Researcher: The surface this binder covers is mostly beta strands and their connecting loops, with hydrophobic patches among charged side chains. It belongs to a DUF1934 domain-containing protein from Bacillota.

The target sequence is: MKKNIKVNYKSIFKYDDHHETVQFKSDGIYEKGFDKEKFTFYNNDQKIEIILKGKEMTLANGPSLLNLSYHRKIGNHYHTDYGMIELFTELITMEHDRYLKVKYILSDGYQQLSEVYVMMKYDFYGEENEAI

The starting design, a 76-residue minibinder, is: MMTERERQLEILRKANEAARKEMEKYGVKPVKPEEVADDDDPEYREILLSAKGGYVYVLPPSLFSAYLFFGPFINV

Predicted complex (target, then binder):
Amino acid sequence: MKKNIKVNYKSIFKYDDHHETVQFKSDGIYEKGFDKEKFTFYNNDQKIEIILKGKEMTLANGPSLLNLSYHRKIGNHYHTDYGMIELFTELITMEHDRYLKVKYILSDGYQQLSEVYVMMKYDFYGEENEAI
Amino acid sequence: MMTERERQLEILRKANEAARKEMEKYGVKPVKPEEVADDDDPEYREILLSAKGGYVYVLPPSLFSAYLFFGPFINV
């Protein structure tokens, strides 16, 4: 199942002494398969994907991936224009009812870099069977 | 002995600096959290509006892919 969506996405990056938030709105595509859900957004031909599968989540930004798993600190190779870095992630909560609500911890393996709070709301459009 | 951590921190700092310059280049102007908080989950809304909160950076399409998941503002 594949449907067009309009997305309002926020990530709150909480640090020890302050926090900062990024937000965007975009058109995208929602796909629901056998055991996974995928959100895809495009920006000037760059592809961003959010993949939910069981108790795991993948955040993809082109070649750069962050894999998140419940109650496990896992390592990720994250590619930047300045080289590859190893980032560690731990999924704390993920709820997908009418919108996606996520909390995860990001670290460099020595110290916590941030707590990240994601809220993504979306609406279906463009198909008659999407009137829910 | 030079460490892998020192190398990775340098890469991360460079990426943060580039991200901030890119936001400046595209004229990204921060907005106050109150302007974008209406529909948020109550718990997340409280975090967003806290006294320690910063501004919200509303990213144009040309920038949002680079900073979505770990942010351009990692405090290193």
């Amino acid at each position: 199942m594949k449907k067009n969506i309009k997305v309002n996405y926020k990530s709150i990056f909480k640090y020890d002494d302050h926090h900062e938030t990024v937000q965007f709105k975009s058109d995208g595509i929602y796909e629901k398969g056998f055991d996974k859900e995928k959100f895809t957004f495009y920006n000037n031909d760059q592809k961003i994907e959010i993949i939910l599968k069981g108790k795991e989540m993948t955040l993809a930004n082109g070649p750069s991936l962050l894999n998140l798993s419940y109650h496990r600190k896992i390592g990720n190779h994250y590619h930047t224009d300045y080289g590859m870095i190893e980032l560690f992630t731990e999924l704390i909560t993920m709820e997908h009812d009418r919108y996606l609500k996520v909390k995860y911890i990001l670290s460099d393996g020595y110290q916590q870099l941030s707590e990240v709070y994601v809220m993504m709301k979306y609406d279906f459009y463009g198909e008659e069977n999407e009137a829910i | 002995m030079m460490t892998e951590r020192e190398r990775q921190l340098e890469i991360l700092r460079k990426a943060n600096e580039a991200a901030r310059k890119e936001m400046e280049k595209y004229g990204v102007k921060p907005v106050k959290p109150e302007e974008v908080a209406d529909d948020d989950d109550p718990e997340y809304r409280e975090i967003l509006l806290s006294a320690k909160g910063g501004y919200v950076y509303v990213l144009p399409p040309s920038l949002f892919s680079a900073y979505l998941f770990f942010g351009p503002f990692i405090n290193v």

How do they fit together?

Modeller: All structures and binding changes here are computed, not observed. The binder's first helix lies against target Y82 and I85, and its second, with the preceding acidic loop, meets target K10, I12 and K101. Its strand pairs with the target strand around T21, and its third helix covers target F24, I48 and Y78. Edits carry forward only when they improve on the running best.

Researcher: For the first round, is A15L something I'd regret ordering?

Modeller: No, it improves predicted binding, and it is kept. In the first helix, alanine only grazes target Y82, whereas leucine rests against both T80 and Y82. The longer hydrophobic side chain probably fills space beside that target loop.

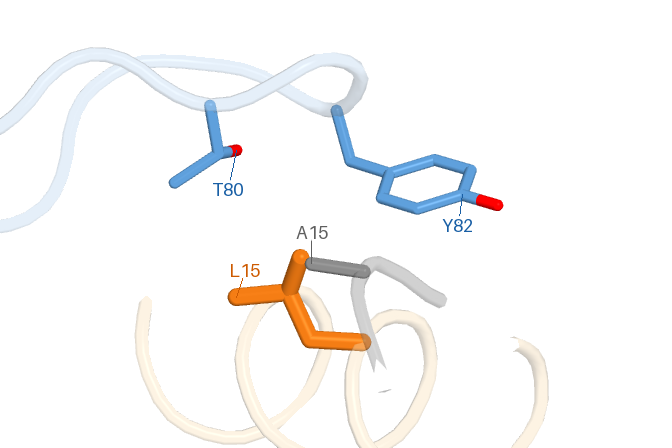
A15L beside target T80 and Y82, with the old side chain gray, the new one orange and target residues blue. In every panel, a dashed line is a polar contact in that particular model; only those that persist from model to model count as bonds in the text.

Researcher: How would you classify Q8N: enhancing, neutral or detrimental?

Modeller: Neutral in the prediction, so it is set aside. Shortening this first-helix side chain preserves contact with target I85 but loses the hydrogen bond to the target's E86 backbone, suggesting that bond is dispensable.

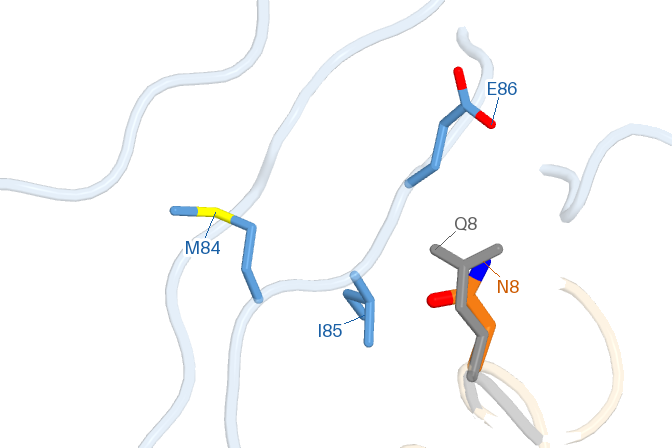
Q8N with target M84, I85 and E86.

Researcher: Are R7F, I11Y and F70K together favourable?

Modeller: They are predicted to be neither favourable nor harmful, and none is kept. In the first helix, F7 gives up arginine's hydrogen bond to the target's M84 backbone, but binder Y11 supplies one. In the third helix, K70 retains target Y78 and L106 and adds I85 and L87, presumably through lysine's hydrocarbon stem. Gains and losses may cancel.

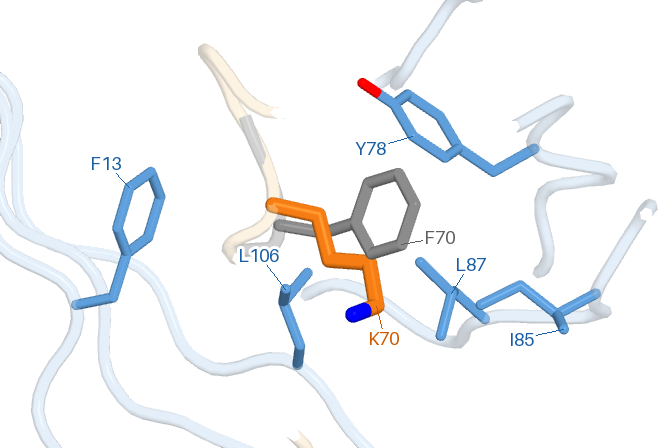
F70K with target Y78, I85, L87 and L106.

Researcher: Does the variant with D41W and V56H outperform the running best?

Modeller: No, it is predicted to underperform. In the binder's acidic loop, tryptophan spreads over target K10, K101, M119 and K121 but forfeits aspartate's salt bridge to K101 and hydrogen bond to Y117. On the binder strand, H56 adds a hydrogen bond to target T21. An acid may suit those lysines better, though neither edit is tested alone.

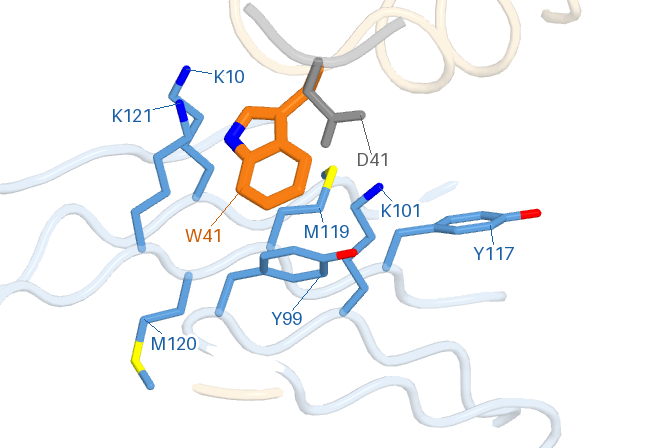
D41W with target K10, K101, M119 and K121.

Researcher: After I11N, L15E and P61N, does predicted binding go down?

Modeller: Yes, predicted binding falls sharply, and the binder shifts position. Binder N11 loses isoleucine's close fit against target Y82, G83 and I85, while E15 retains only target T80. In the loop after the strand, binder N61 loses proline's contact with target F24 and the backbone hydrogen bond to N43. Making all these nonpolar contacts polar is the likely cost.

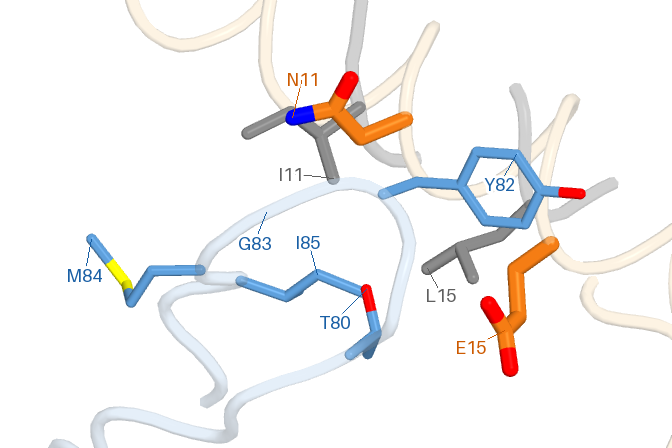
I11N and L15E with target T80, Y82, G83 and I85.

Researcher: Would L59Y strengthen the binder's modelled grip?

Modeller: No, the predicted grip weakens. Either side chain on the binder strand lies against target E20, and the backbone pairing with target T21 persists. The contacts don't explain this loss.

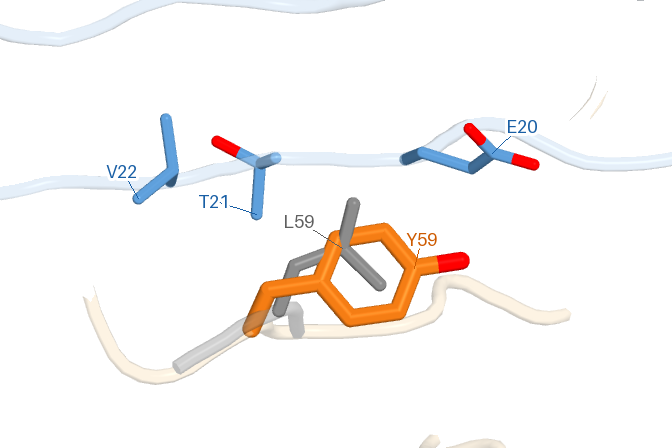
L59Y with target E20, T21 and V22.

Researcher: Would I regret ordering Q8I with I11M?

Modeller: Probably, since predicted binding gets worse. Binder I8 leaves target I85 and E86 for D108, and binder M11 keeps target G83 and I85 but loses Y82. The first helix seems less well seated, though either edit could be responsible.

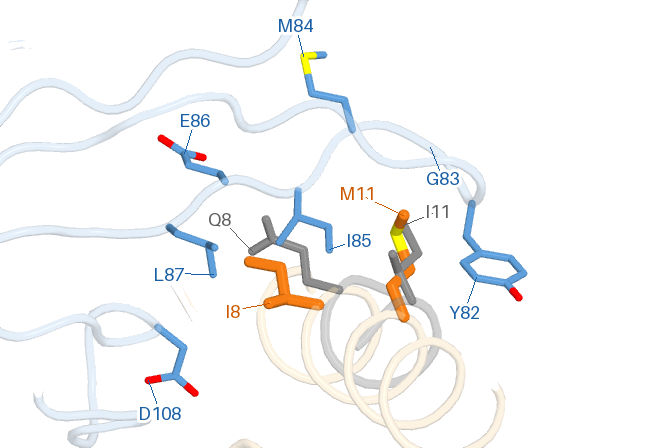
Q8I and I11M with target Y82, I85, E86 and D108.

Researcher: Which class does A51P fall into: enhancing, neutral or detrimental?

Modeller: Neutral, as computed. In the loop before the binder strand, alanine touches target H18 and H19 and makes a backbone hydrogen bond to H19. Proline has no lasting contact, but new ones elsewhere, including binder V36 with target K10, may compensate.

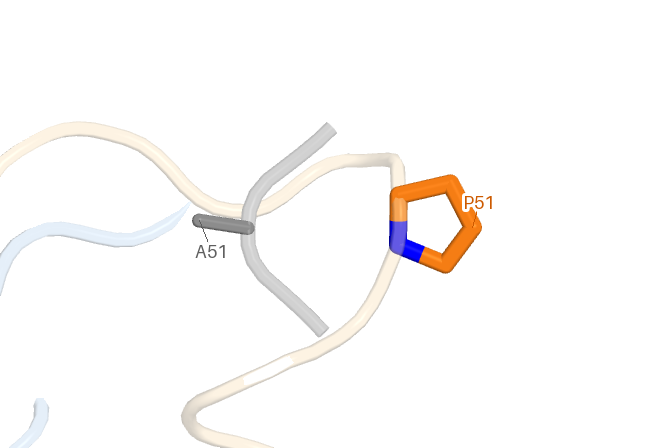
A51P with the old binder laid onto the new pose, and no target residue near enough to draw.

Researcher: Is K14W plus Y44M a favourable change?

Modeller: No, the prediction is unfavourable, so the running best still carries only A15L. Binder W14 meets target Y82, as lysine does. In the second helix, M44 trades target K10, I12 and a hydrogen bond to T21 for K101 and M119. That rearrangement may matter, but its effect can't be separated from tryptophan's.

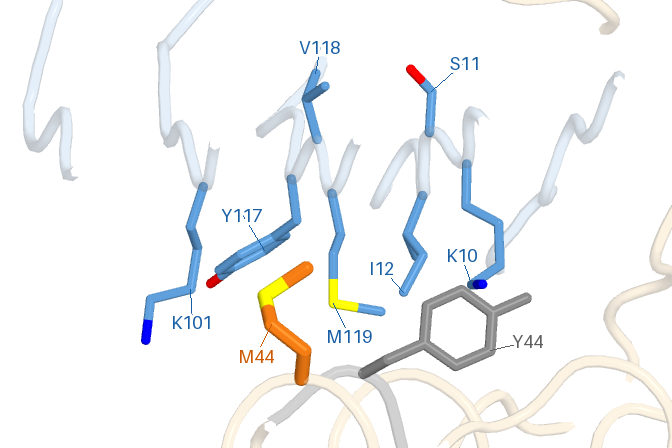
Y44M with target K10, I12, K101, Y117 and M119.

Researcher: Is it fair to say that Y57E with F70I outperforms the running best?

Modeller: Yes, it does in the prediction, and both edits carry forward. Binder E57 preserves the strand pairing, although it loses tyrosine's packing and puts a negative charge near target E20. Binder I70 touches target Y78 and L106, just as phenylalanine does. Isoleucine may fit that hydrophobic patch better, but the contacts offer no clear explanation.

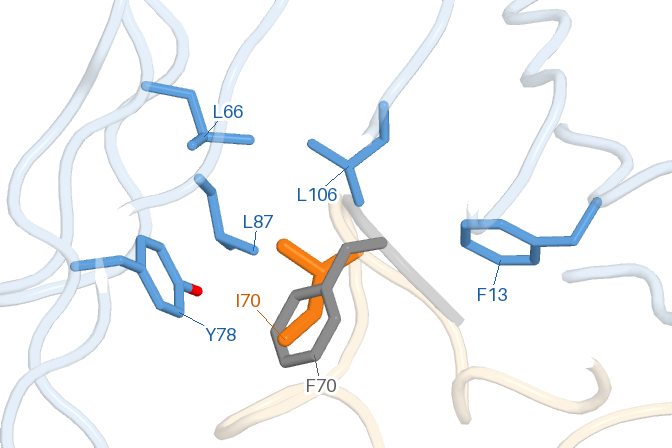
F70I with target L66, Y78, L87 and L106.

Researcher: With Q8I, E43Y and I70Y, does modelled binding drop?

Modeller: No, it is predicted to stay level, so none is adopted. Binder I8 loses the hydrogen bond to target E86, and Y43 in the second helix gives up a salt bridge while resting against target K101 and M119. Binder Y70 adds target L66, L87 and a hydrogen bond to the L65 backbone, perhaps offsetting those losses.

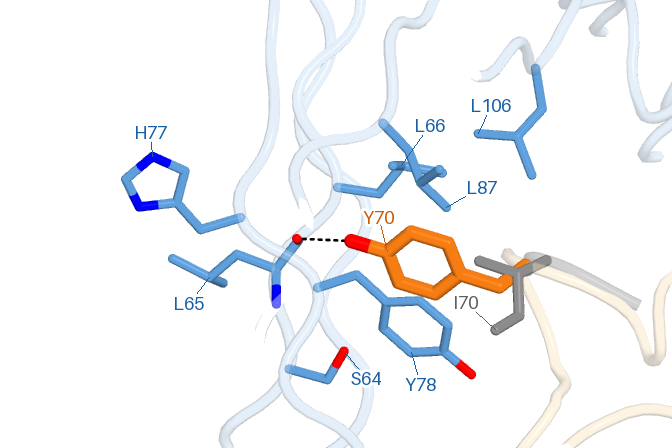
I70Y with target L65, L66, Y78, L87 and L106.

Researcher: Would L15V and Y44Q tighten the predicted hold?

Modeller: No, the computed hold loosens. Binder V15 still reaches target T80 and Y82, though with less hydrophobic bulk. Binder Q44 keeps target K10 and I12 but lacks tyrosine's hydrogen bonds to T21 and Q23. Either change could contribute.

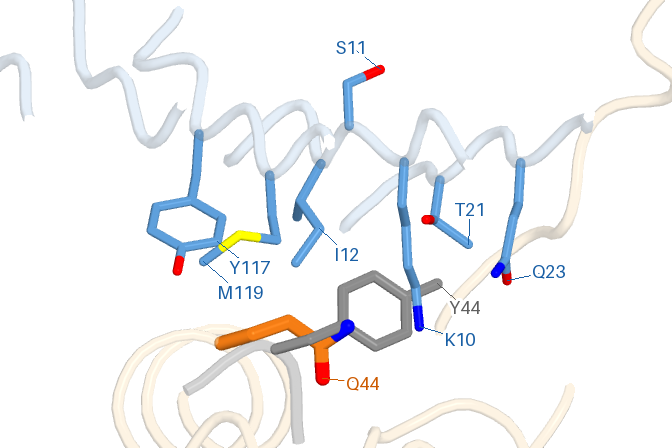
Y44Q with target K10, I12, T21 and Q23.

Researcher: Are R5H, F69D and P72A an order I'd regret?

Modeller: Probably, as binding is expected to worsen. In the first helix, H5 loses the salt bridge to target D108. In the third, D69 gains a hydrogen bond to target Y78 but abandons Y9, I48, A60 and N61. In the following loop, A72 swaps packing against target E20 for a backbone hydrogen bond. Placing a charge in a largely hydrophobic site is a plausible cost, though it isn't isolated.

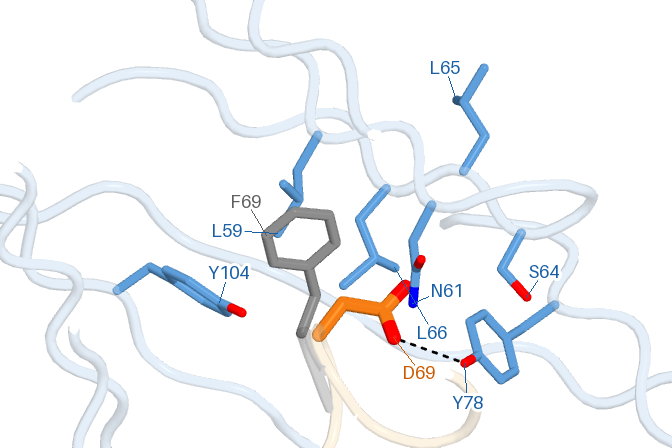
F69D with target L59, L66, Y78 and Y104.

Researcher: How do you classify the round with Q8R, G54H and V56E?

Modeller: Detrimental, by prediction. Binder R8 forms a salt bridge with target E86, loop residue H54 reaches across target Y15 to H19 where glycine hardly makes contact, and binder E56 hydrogen-bonds to target H19 while leaving T21. However, binder Y44, I47 and S50 lose hydrogen bonds, so the new contacts may come at the second helix's expense.

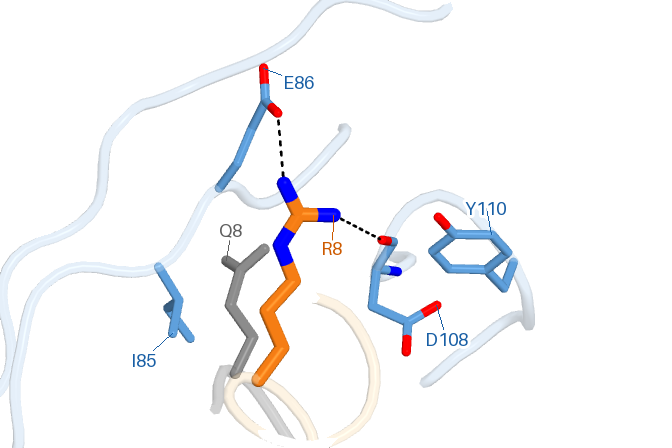
Q8R with target I85, E86 and D108.

Researcher: Could you say whether Y44D with F69V is favourable?

Modeller: It is predicted to be unfavourable. Binder D44 gains a salt bridge to target K10 but loses I12, T21 and Q23. Binder V69 keeps its backbone hydrogen bond to target Y104 but no longer reaches Y9, I48 or L59. This again hints that the site prefers a large ring, without separating the edits.

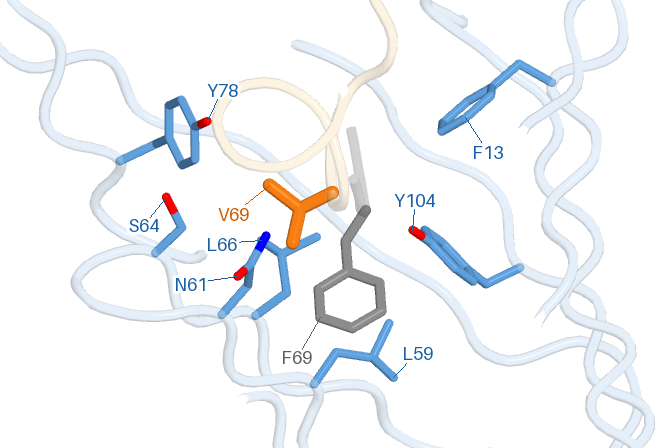
F69V with target L59, L66, Y78 and Y104.

Researcher: Does combining Y44T, S50K and F64Q beat the running best?

Modeller: No, its predicted binding is far worse. Binder T44 retains only target M119, and K50 loses serine's hydrogen bond to target H19. In the third helix, Q64 keeps target V22 but loses F24, N43 and N61. Thinning the contacts of both helices at once may explain the size of the drop.

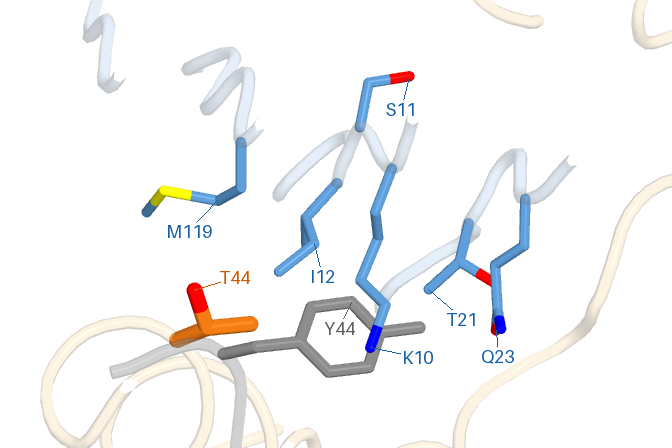
Y44T with target K10, I12, T21, Q23 and M119.

Researcher: After Q8N, E57Y and P72R, does computed binding decline?

Modeller: No, predicted binding rises, making this the running best. Binder R72 forms a salt bridge with target E20 and a backbone hydrogen bond to Y15. Restoring binder Y57 removes the like charge beside target E20 and recovers packing against H18 and E20. Binder N8 keeps target I85, and since that edit is neutral alone in an earlier round, better charge matching around target E20 seems the likelier cause.

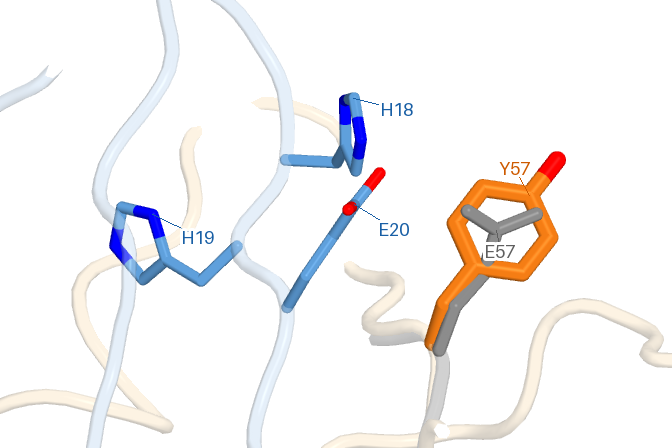
E57Y with target H18, H19 and E20.

Researcher: Would Y55L with R72H give a firmer modelled grip?

Modeller: No, a weaker one is predicted. On the binder strand, L55 gains backbone pairing with target H19 but loses tyrosine's contact with H18. Binder H72 hydrogen-bonds to target E20 without a salt bridge. Mostly uncharged histidine may be a poorer partner there, though the lost ring could also matter.

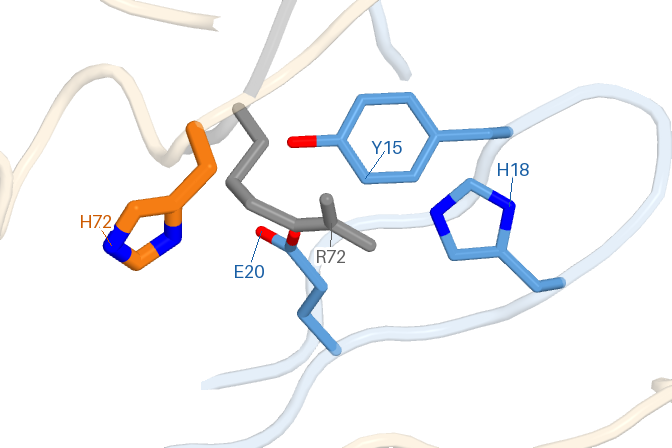
R72H with target Y15, H18 and E20.

Researcher: Is Y44S something I'd regret ordering?

Modeller: Not really; predicted binding is about unchanged, and the running best stands. Serine gives up tyrosine's contacts with target I12, M119 and T21, but hydrogen-bonds to K10 and touches Y117. The ring appears replaceable here, which cautions against blaming earlier losses on binder position 44 alone.

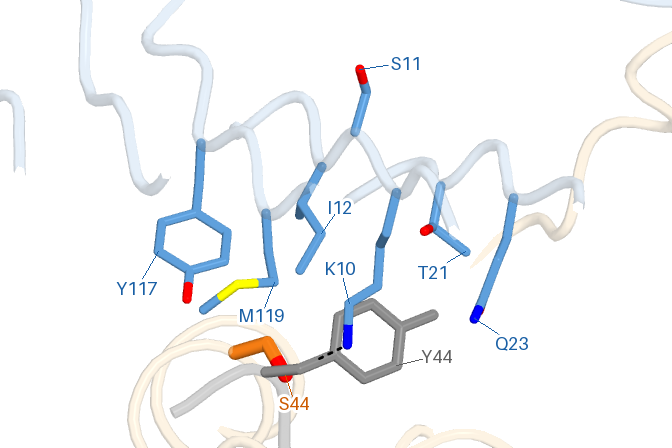
Y44S with target K10, I12, T21, Y117 and M119.

Researcher: Which design is best overall?

Modeller: The one carrying Q8N, A15L, F70I and P72R, with binder Y57 restored. It is predicted to bind far better than the start, and its interface is modelled with confidence.

Its sequence is: MMTERERNLEILRKLNEAARKEMEKYGVKPVKPEEVADDDDPEYREILLSAKGGYVYVLPPSLFSAYLFIGRFINV

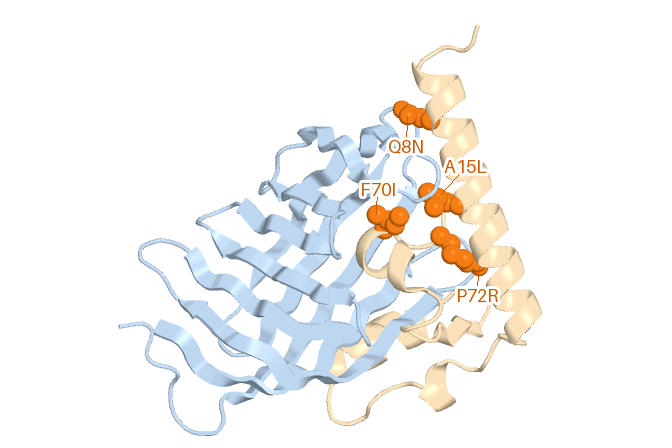
The whole final complex, with the target pale blue, the binder pale orange and side chains that differ from the start as orange spheres.

Researcher: So what does this target want from a binder?

Modeller: The predictions favour hydrophobic side chains against the target's T80 to I85 stretch. Leucine at binder position 15 has the clearest support, with isoleucine at 11 beside it. In the third helix, they favour phenylalanine at 69 against target Y9, I48 and L59, and accommodate isoleucine at 70 against target Y78 and L106. Along the target's H19 to T21 strand, they favour backbone pairing, with binder Y57, L59 and a positive R72 around target E20. Acids in the binder's loop appear to suit the target's lysines, while binder positions 8 and 44 tolerate some smaller polar side chains.

The predictions argue against tyrosine at binder position 59 and, less firmly because those edits come in groups, against small polar or acidic residues at 11 and 15, shrinking or charging 69, and stripping contacts from the second and third helices together. Extra contacts at an edited position do not by themselves mean better predicted binding.